The target is a peptidase C39-like domain-containing protein from Acetobacteraceae: MAEREDGRRIALPAAEWTHATADRLTTERGGQTGWCGPAAIALAAGCSYASACNLLREVAPERYVNQPEIVTAYWRDVLGALSLCGVLADPIRVEKTANRGPTLLSLVRNGGLEPGVYLVRITGHFLLLTLHGFGLAQVHDNRLSGAVLSGRTHGRCRVTHLARLS

The starting binder is a nanobody, numbered sequentially along its chain rather than by an antibody scheme: EVQLVESGGGVVQPGGSLRLSCVASRITVSSRNMAWYRQTPGNQRDWLATIRSSGSTFYADSVKGRFTVSRDNAKNTVYLQMNSLRPEDTALYYCRDFTSDYWGQGTLVTVSS

A model of the two together, with the target as the first chain:
């Protein structure tokens, strides 16, 4: 683990050699206009938010071409956009009880998931989950960068869709 | 620890060609999903091309038809062949092991007349 201290911050690689102004980074990622669907694509693929939006427009132009802000993205379109980048998403069936999926915390603790990076849809939201083993997980989305999974970081939200990324 | 070392960058005129190399250590590139990215000053890194362990290749629209990703398993090296280069291709180019999220240190390509 220590020797494999991964530079895992693809969502936040500060380009060492660029003299990028805070304005551009803020406009792209912190400007309050980033939505969770395109953000999840950008985080998973390591591409810009703008590129993620254009991937969605390529996958389903009838849904996204005329939307200057892509507020709602569908699960299959996000998977399709990732596929165009060569990111494979292996869907995992989410077991429901009484028409409700598990909470994200329950899934991580009890779901038997292998360590890895996962695309997760909870009600109304997309996020990435990095699962490290022993119940340790981090959440990444349009607002969170590597936040420890807890009740305050979507842990009590119900999971509707899950896929392992590779 | 994994190391990725890019090379082959340089100065080239518009319309020219360059081949970038990414030599890997402590991983086997043929068992990994490897990708190329570039970054211009003031912008985020952006994805260009992927070669999966299967050998399948994928390209961003901006480079499709001009750039080709490939690998040489005997040399544990991934390549990016760049043809018909344009001034907007000027950037620092990075190789990435997508599976373990390791990045190289980058090689500079300048397309200028």
């Amino acid at each position: 683990m220590a020797e494999r201290e991964d530079g895992r911050r693809i969502a936040l690689p500060a380009a060492e050699w660029t003299h990028a102004t805070a304005d551009r980074l803020t406009t792209e990622r912190g400007g309050q206009t980033g939505w969770c669907g395109p953000a999840a694509i950008a985080l998973a693929a390591g591409c810009s938010y703008a590129s993620a939006c254009n991937l969605l427009r390529e996958v389903a132009p009838e849904r996204y071409v005329n939307q200057p802000e892509i507020v709602t993205a569908y699960w299959r379109d996000v998977l399709g956009a990732l596929s165009l980048c060569g990111v494979l998403a292996d869907p995992i069936r989410v077991e429901k009880t009484a028409n409700r999926g598990p909470t994200l915390l329950s899934l991580v603790r009890n779901g038997g998931l292998e360590p890895g990076v996962y695309l997760v849809r909870i009600t109304g939201h997309f996020l990435l989950l990095t699962l490290h083993g022993f119940g340790l997980a981090q959440v990444h989305d349009n607002r969170l960068s590597g936040a420890v999974l807890s009740g305050r970081t979507h842990g009590r939200c119900r999971v509707t869709h899950l896929a392992r990324l590779s | 620890e994994v190391q990725l070392v890019e090379s082959g960058g340089g100065v080239v005129q518009p319309g020219g060609s360059l081949r970038l190399s990414c030599v890997a250590s402590r991983i086997t590139v043929s068992s990994r999903n490897m990708a190329w990215y570039r970054q211009t000053p003031g912008n985020q890194r952006d994805w260009l091309a992927t070669i999966r362990s299967s050998g399948s290749t994928f390209y961003a629209d901006s480079v499709k038809g001009r750039f080709t990703v490939s690998r040489d398993n005997a040399k544990n090296t991934v390549y990016l062949q760049m043809n018909s280069l344009r001034p907007e291709d000027t950037a620092l180019y990075y190789c990435r092991d997508f599976t373990s999220d390791y990045w190289g240190q980058g090689t500079l390509v300048t397309v200028s007349s």

The site combines helices and loops around target residues 45 to 51 and 84 to 87 with the strand ending at Ser166. The nanobody initially meets it through framework residues Tyr37, Asp46 and Trp47, CDR2 residues Thr50, Arg52 and Phe58, and Phe98 in CDR3. All structures and changes in binding described here come from computation, not experiment. Each design is compared with the reference, the best design up to that point.

## Positions 33 and 98

With binder Asn33 changed to His and Phe98 to Tyr, predicted binding is much weaker. In the reference, Asn33 of CDR1 only grazes target Ser166, while Phe98 lies against target Ala45 and Val87. The mutant has no reliable pose. A hydroxyl may fit poorly beside those nonpolar residues, but either mutation could be responsible.

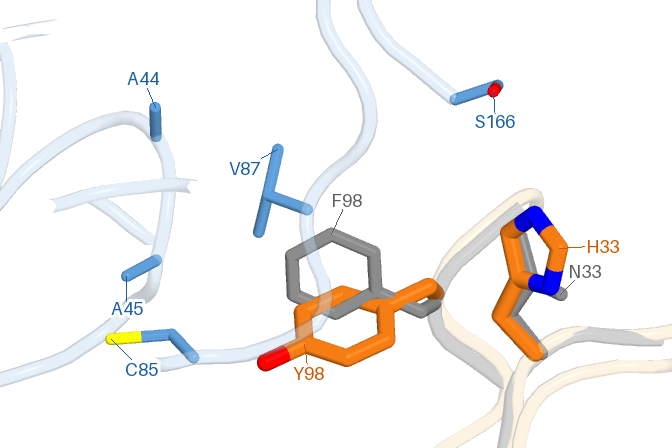
Asn33 to His and Phe98 to Tyr, overlaid on the reference pose near Ala45, Val87 and Ser166, with old side chains gray, new ones orange and target residues blue. Only one of the repeated predictions is pictured each time, with dashes for its possible hydrogen bonds; the text follows the consensus of the predictions, so the two can differ.

## Positions 99 and 101

Mutating Thr99 to Leu and Asp101 to His in CDR3 increases predicted affinity. Neither original residue holds a steady contact. In a shifted pose, Leu99 packs against target Leu165 and Ser166, and His101 against target Ala15 and Glu16. Added nonpolar contact and the removal of a negative charge near Glu16 could both help. The pair is carried forward.

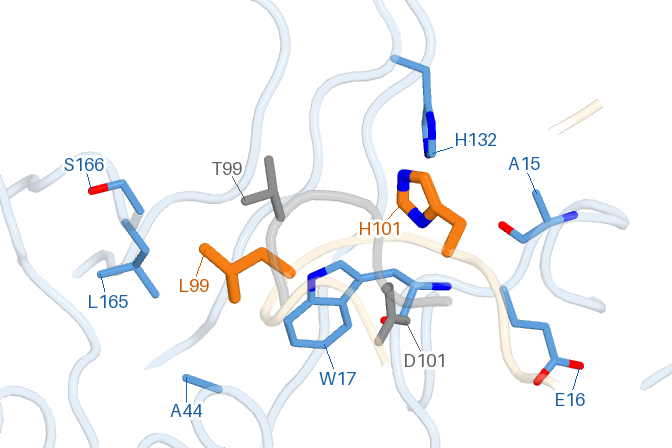
Thr99 to Leu and Asp101 to His, with target Ala15, Glu16, Leu165 and Ser166.

## Position 102

Tyr102 to Phe leaves predicted binding about the same. Neither ring at this CDR3 position engages the target steadily, and the hydroxyl appears dispensable. The reference keeps Tyr.

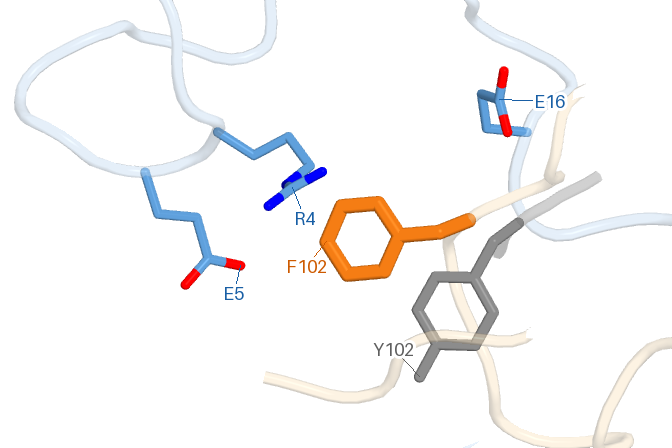
Tyr102 to Phe, with target Arg4, Glu5 and Glu16.

## Positions 33 and 58

The design combining Asn33 to Lys with Phe58 to Trp comes out far behind in the prediction. Asn33 has only its marginal contact with target Ser166, whereas Phe58 covers target Cys85 and Gly86. No dependable pose emerges for the mutant. The larger ring might crowd that surface, though its effect cannot be separated from the lysine's.

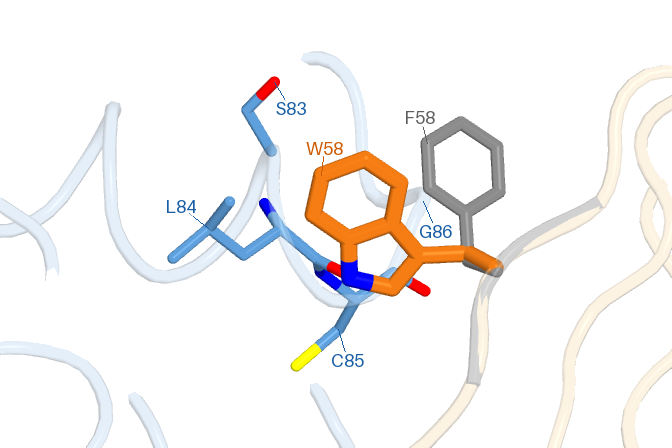
Phe58 to Trp, overlaid on the reference pose beside target Leu84, Cys85 and Gly86.

## Position 102 again

Tyr102 to Thr makes the modelled interaction much weaker. Neither residue has a steady target contact, yet the pose moves. Binder Asp46 loses its hydrogen bond to the backbone of target Ser48, and binder Arg52 loses both its packing on Leu88 and its bond to the Ser166 backbone. Since Phe is tolerated, an aromatic ring here may support the binder's own conformation.

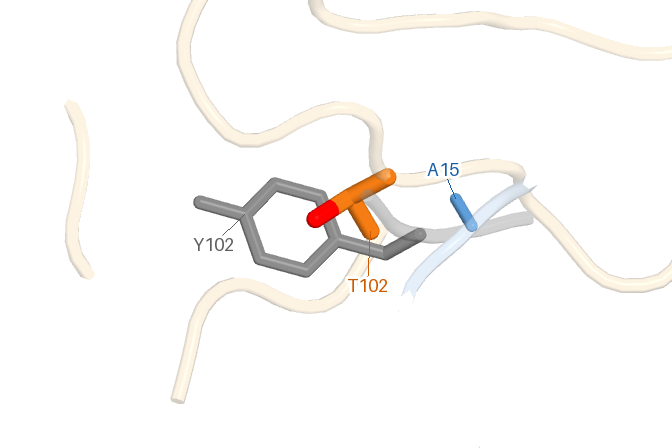
Tyr102 to Thr near target Ala15, with the reference binder overlaid on the new pose.

## Positions 50 and 99

With Thr50 changed to Met and Leu99 to Phe, the nanobody is predicted to bind better. Thr50 hydrogen-bonds to the backbone of target Cys85, whereas Met50 rests against Gly86. Phe99 keeps the leucine's contacts with target Leu165 and Ser166 and also reaches Trp17. The wider nonpolar contact plausibly outweighs the loss of the Thr50 bond and of one from binder Arg52 to Ser166, although neither mutation can take sole credit. Both enter the reference.

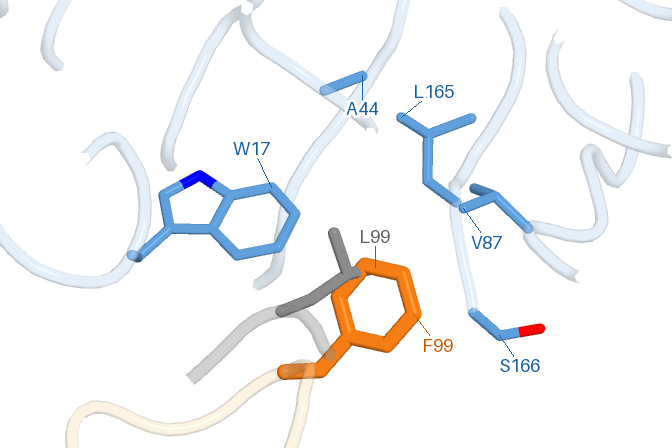
Leu99 to Phe, with target Trp17, Leu165 and Ser166.

## Position 58

Predicted affinity decreases sharply when Phe58 becomes Ser. The phenyl ring lies over target Cys85 and Gly86, and without it the nanobody has no well-defined placement. Glycine leaves the target's backbone accessible to a flat ring, and serine is probably too small and polar to cover it.

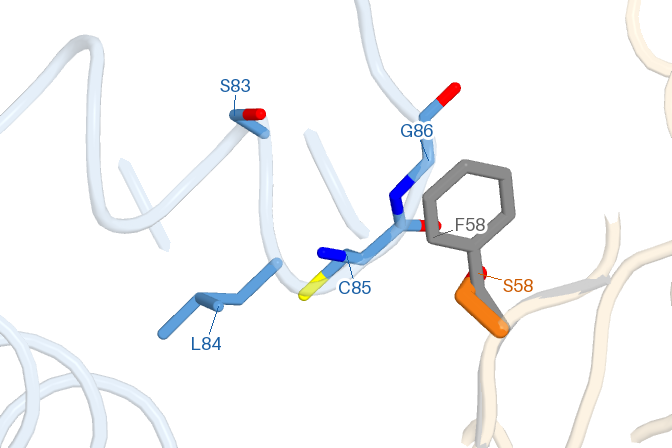
Phe58 to Ser, overlaid on the reference pose near target Cys85 and Gly86.

## Position 98

Phe98 to Gln strengthens the modelled interaction. The ring's packing on target Ala45 and Val87 gives way to a hydrogen bond with the backbone of target Ser166. Binder Arg52 regains its bond to Ser166, and His101 now touches target Trp17. On the other hand, binder Tyr37 loses its bond to the Ala45 backbone, and binder Arg45 approaches the like-charged target Arg24. A flexible amide seems to suit the polar end of the target chain, and Gln98 is retained.

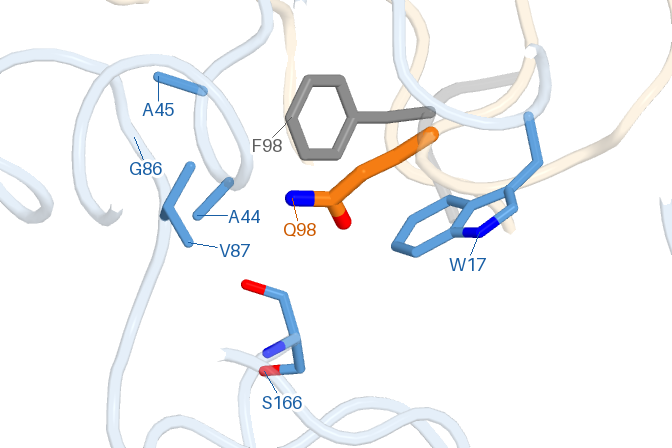
Phe98 to Gln, with target Ala45, Val87 and Ser166.

## Position 52

The Arg52 to Leu design is predicted to bind far worse. Arginine hydrogen-bonds to the backbone of target Gly86 and Ser166, makes a further bond to Ser166 and packs against Leu88. The leucine mutant yields no trustworthy pose, probably because a shorter hydrocarbon side chain can supply none of those bonds.

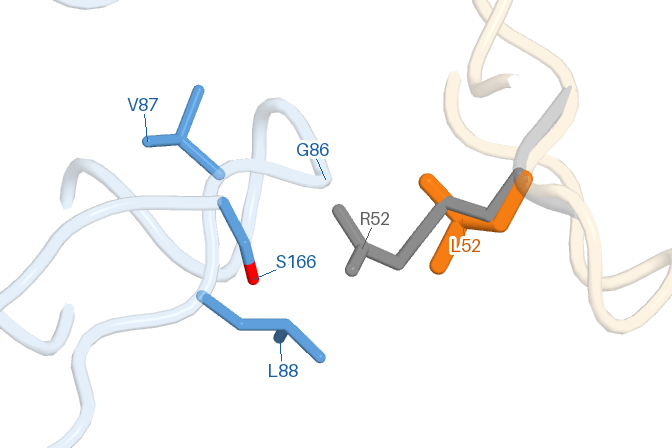
Arg52 to Leu, overlaid on the reference pose with target Gly86, Leu88 and Ser166.

## Position 58 again

With Phe58 mutated to Leu, predicted binding is much weaker. The ring's contact with target Cys85 and Gly86 is given up, and the placement of the binder becomes uncertain. Leucine is still nonpolar, so this result and the serine one suggest that the patch needs the size and flat shape of a phenyl group.

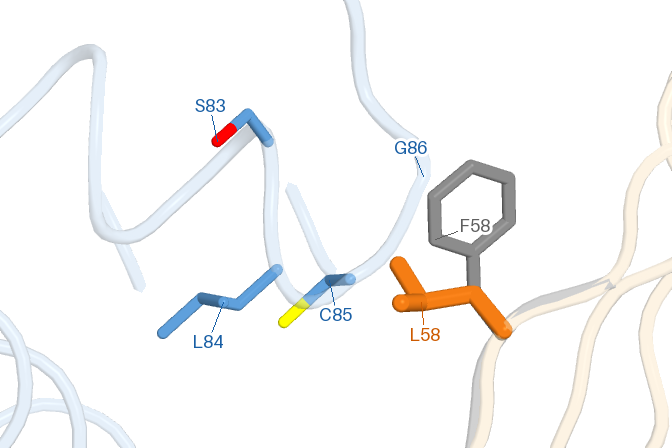
Phe58 to Leu, overlaid on the reference pose beside target Cys85 and Gly86.

## Positions 99 and 100

Phe99 to Lys, together with Ser100 to Tyr, greatly decreases predicted affinity. In the reference, Phe99 sits against target Trp17, Val117, Leu165 and Ser166, and Ser100 brushes Trp17. Neither replacement makes a lasting contact. The pose shifts, separating binder Arg45 from target His19, Arg96 from Trp17 and His101 from Pro13. A charge probably suits this largely hydrophobic patch poorly, but the tyrosine may share the blame.

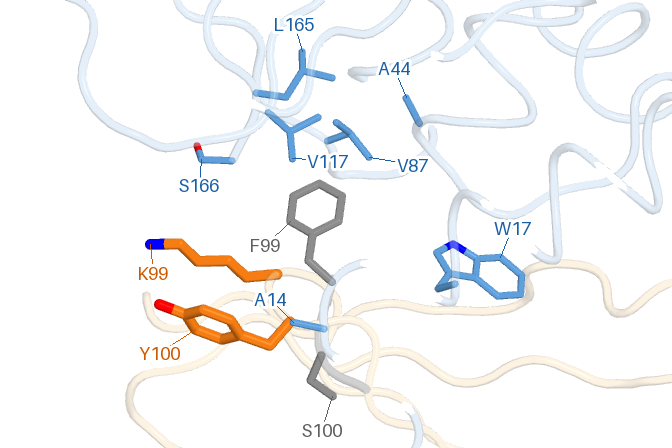
Phe99 to Lys and Ser100 to Tyr, with target Trp17, Val117, Leu165 and Ser166.

## Position 99

When Phe99 becomes Val, the design falls far behind in the prediction. The ring spans target Trp17, Val117, Leu165 and Ser166, while the valine mutant cannot be placed with confidence. Reach appears to matter as well as hydrophobicity: valine, like the original threonine, is short and branches close to the backbone.

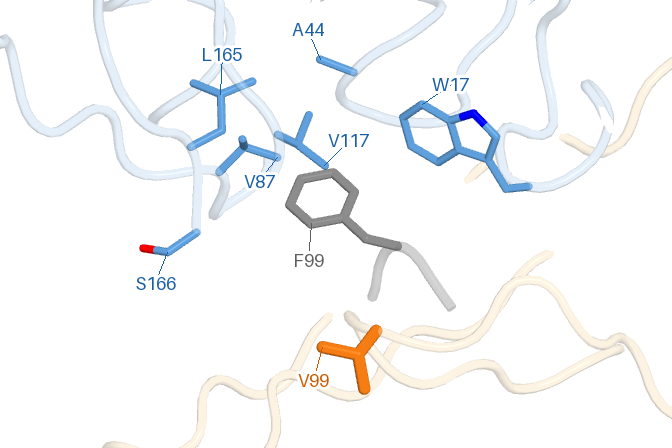
Phe99 to Val, overlaid on the reference pose among target Trp17, Val117, Leu165 and Ser166.

## Position 96

The modelled interaction gets much weaker with Arg96 changed to Tyr. At the base of CDR3, arginine donates a hydrogen bond to the backbone of target Trp17. The tyrosine mutant has no convincing pose, perhaps because a rigid ring cannot bring its hydroxyl to the same spot.

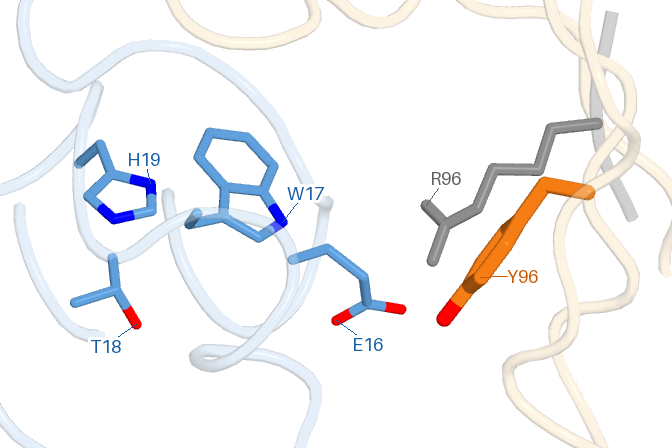
Arg96 to Tyr, with target Glu16, Trp17, Thr18 and His19.

## Lysine at position 96

Arg96 to Lys comes out ahead in the prediction. Lysine, also long and positively charged, preserves the hydrogen bond to the backbone of target Trp17. Elsewhere, binder Asp46 loses one bond to target Ser48, and binder Arg45 is no longer close to target Arg24. Relief of that repulsion may contribute, since the contact at position 96 does not itself explain the gain. This design becomes the reference.

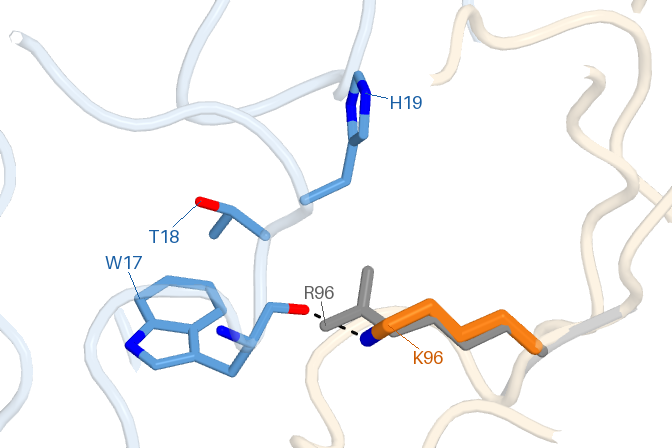
Arg96 to Lys, with target Trp17, Thr18 and His19.

## Valine at position 96

After Lys96 is mutated to Val, the nanobody is predicted to bind much worse. Valine's side chain cannot bond to the backbone of target Trp17 and finds no other steady contact. As the pose changes, binder Arg45 leaves target His19 and His101 leaves Trp17, while binder Tyr37 recovers its bond to the Ala45 backbone. A long donor at position 96 seems to hold this edge of the interface in place.

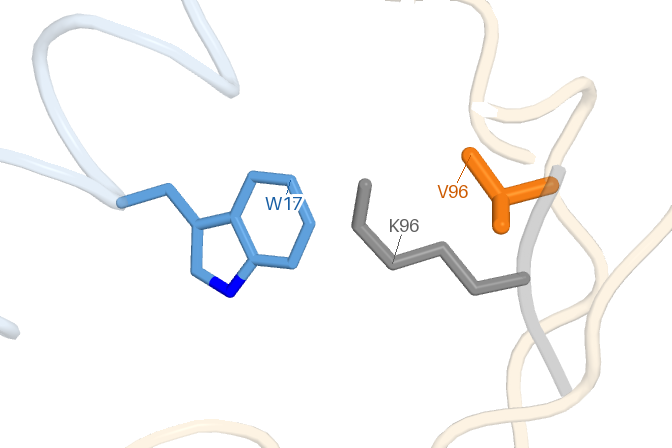
Lys96 to Val, with target Trp17.

## What the target wants

The best design carries Thr50 to Met, Arg96 to Lys, Phe98 to Gln, Thr99 to Phe and Asp101 to His. It has a confidently modelled interface and is predicted to bind far better than the starting nanobody.

Its sequence is: EVQLVESGGGVVQPGGSLRLSCVASRITVSSRNMAWYRQTPGNQRDWLAMIRSSGSTFYADSVKGRFTVSRDNAKNTVYLQMNSLRPEDTALYYCKDQFSHYWGQGTLVTVSS

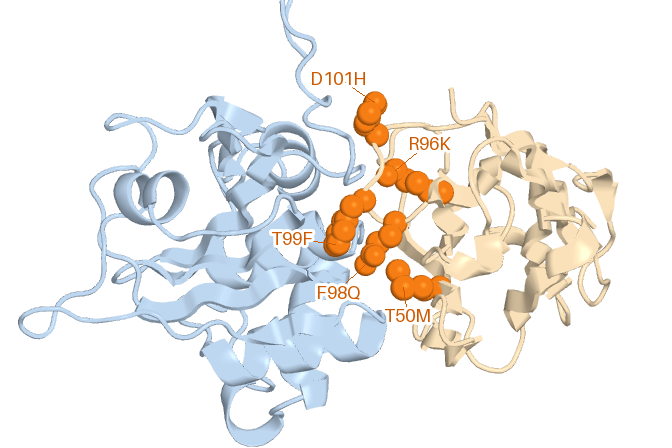
The final complex, with the target pale blue, the binder pale orange and the mutated side chains as orange spheres.

The predictions favor two phenyl rings on the binder: Phe58 over target Cys85 and Gly86, and Phe99 against Trp17, Val117 and Leu165. They also favor long, flexible hydrogen-bond donors that reach the target's backbone: Arg52 to Gly86 and Ser166, Gln98 to Ser166, and Lys96 to Trp17. Met50 and His101 add packing, though neither is tested alone. Binder framework residues 44 to 47 and Trp103 complete the interface, chiefly around target His19 and Gly46 to Ser48.

The predictions argue against smaller side chains at binder positions 58 and 99, against Leu at 52, and against Tyr or Val at 96. They also favor keeping an aromatic ring at 102, even though it makes no steady contact with the target.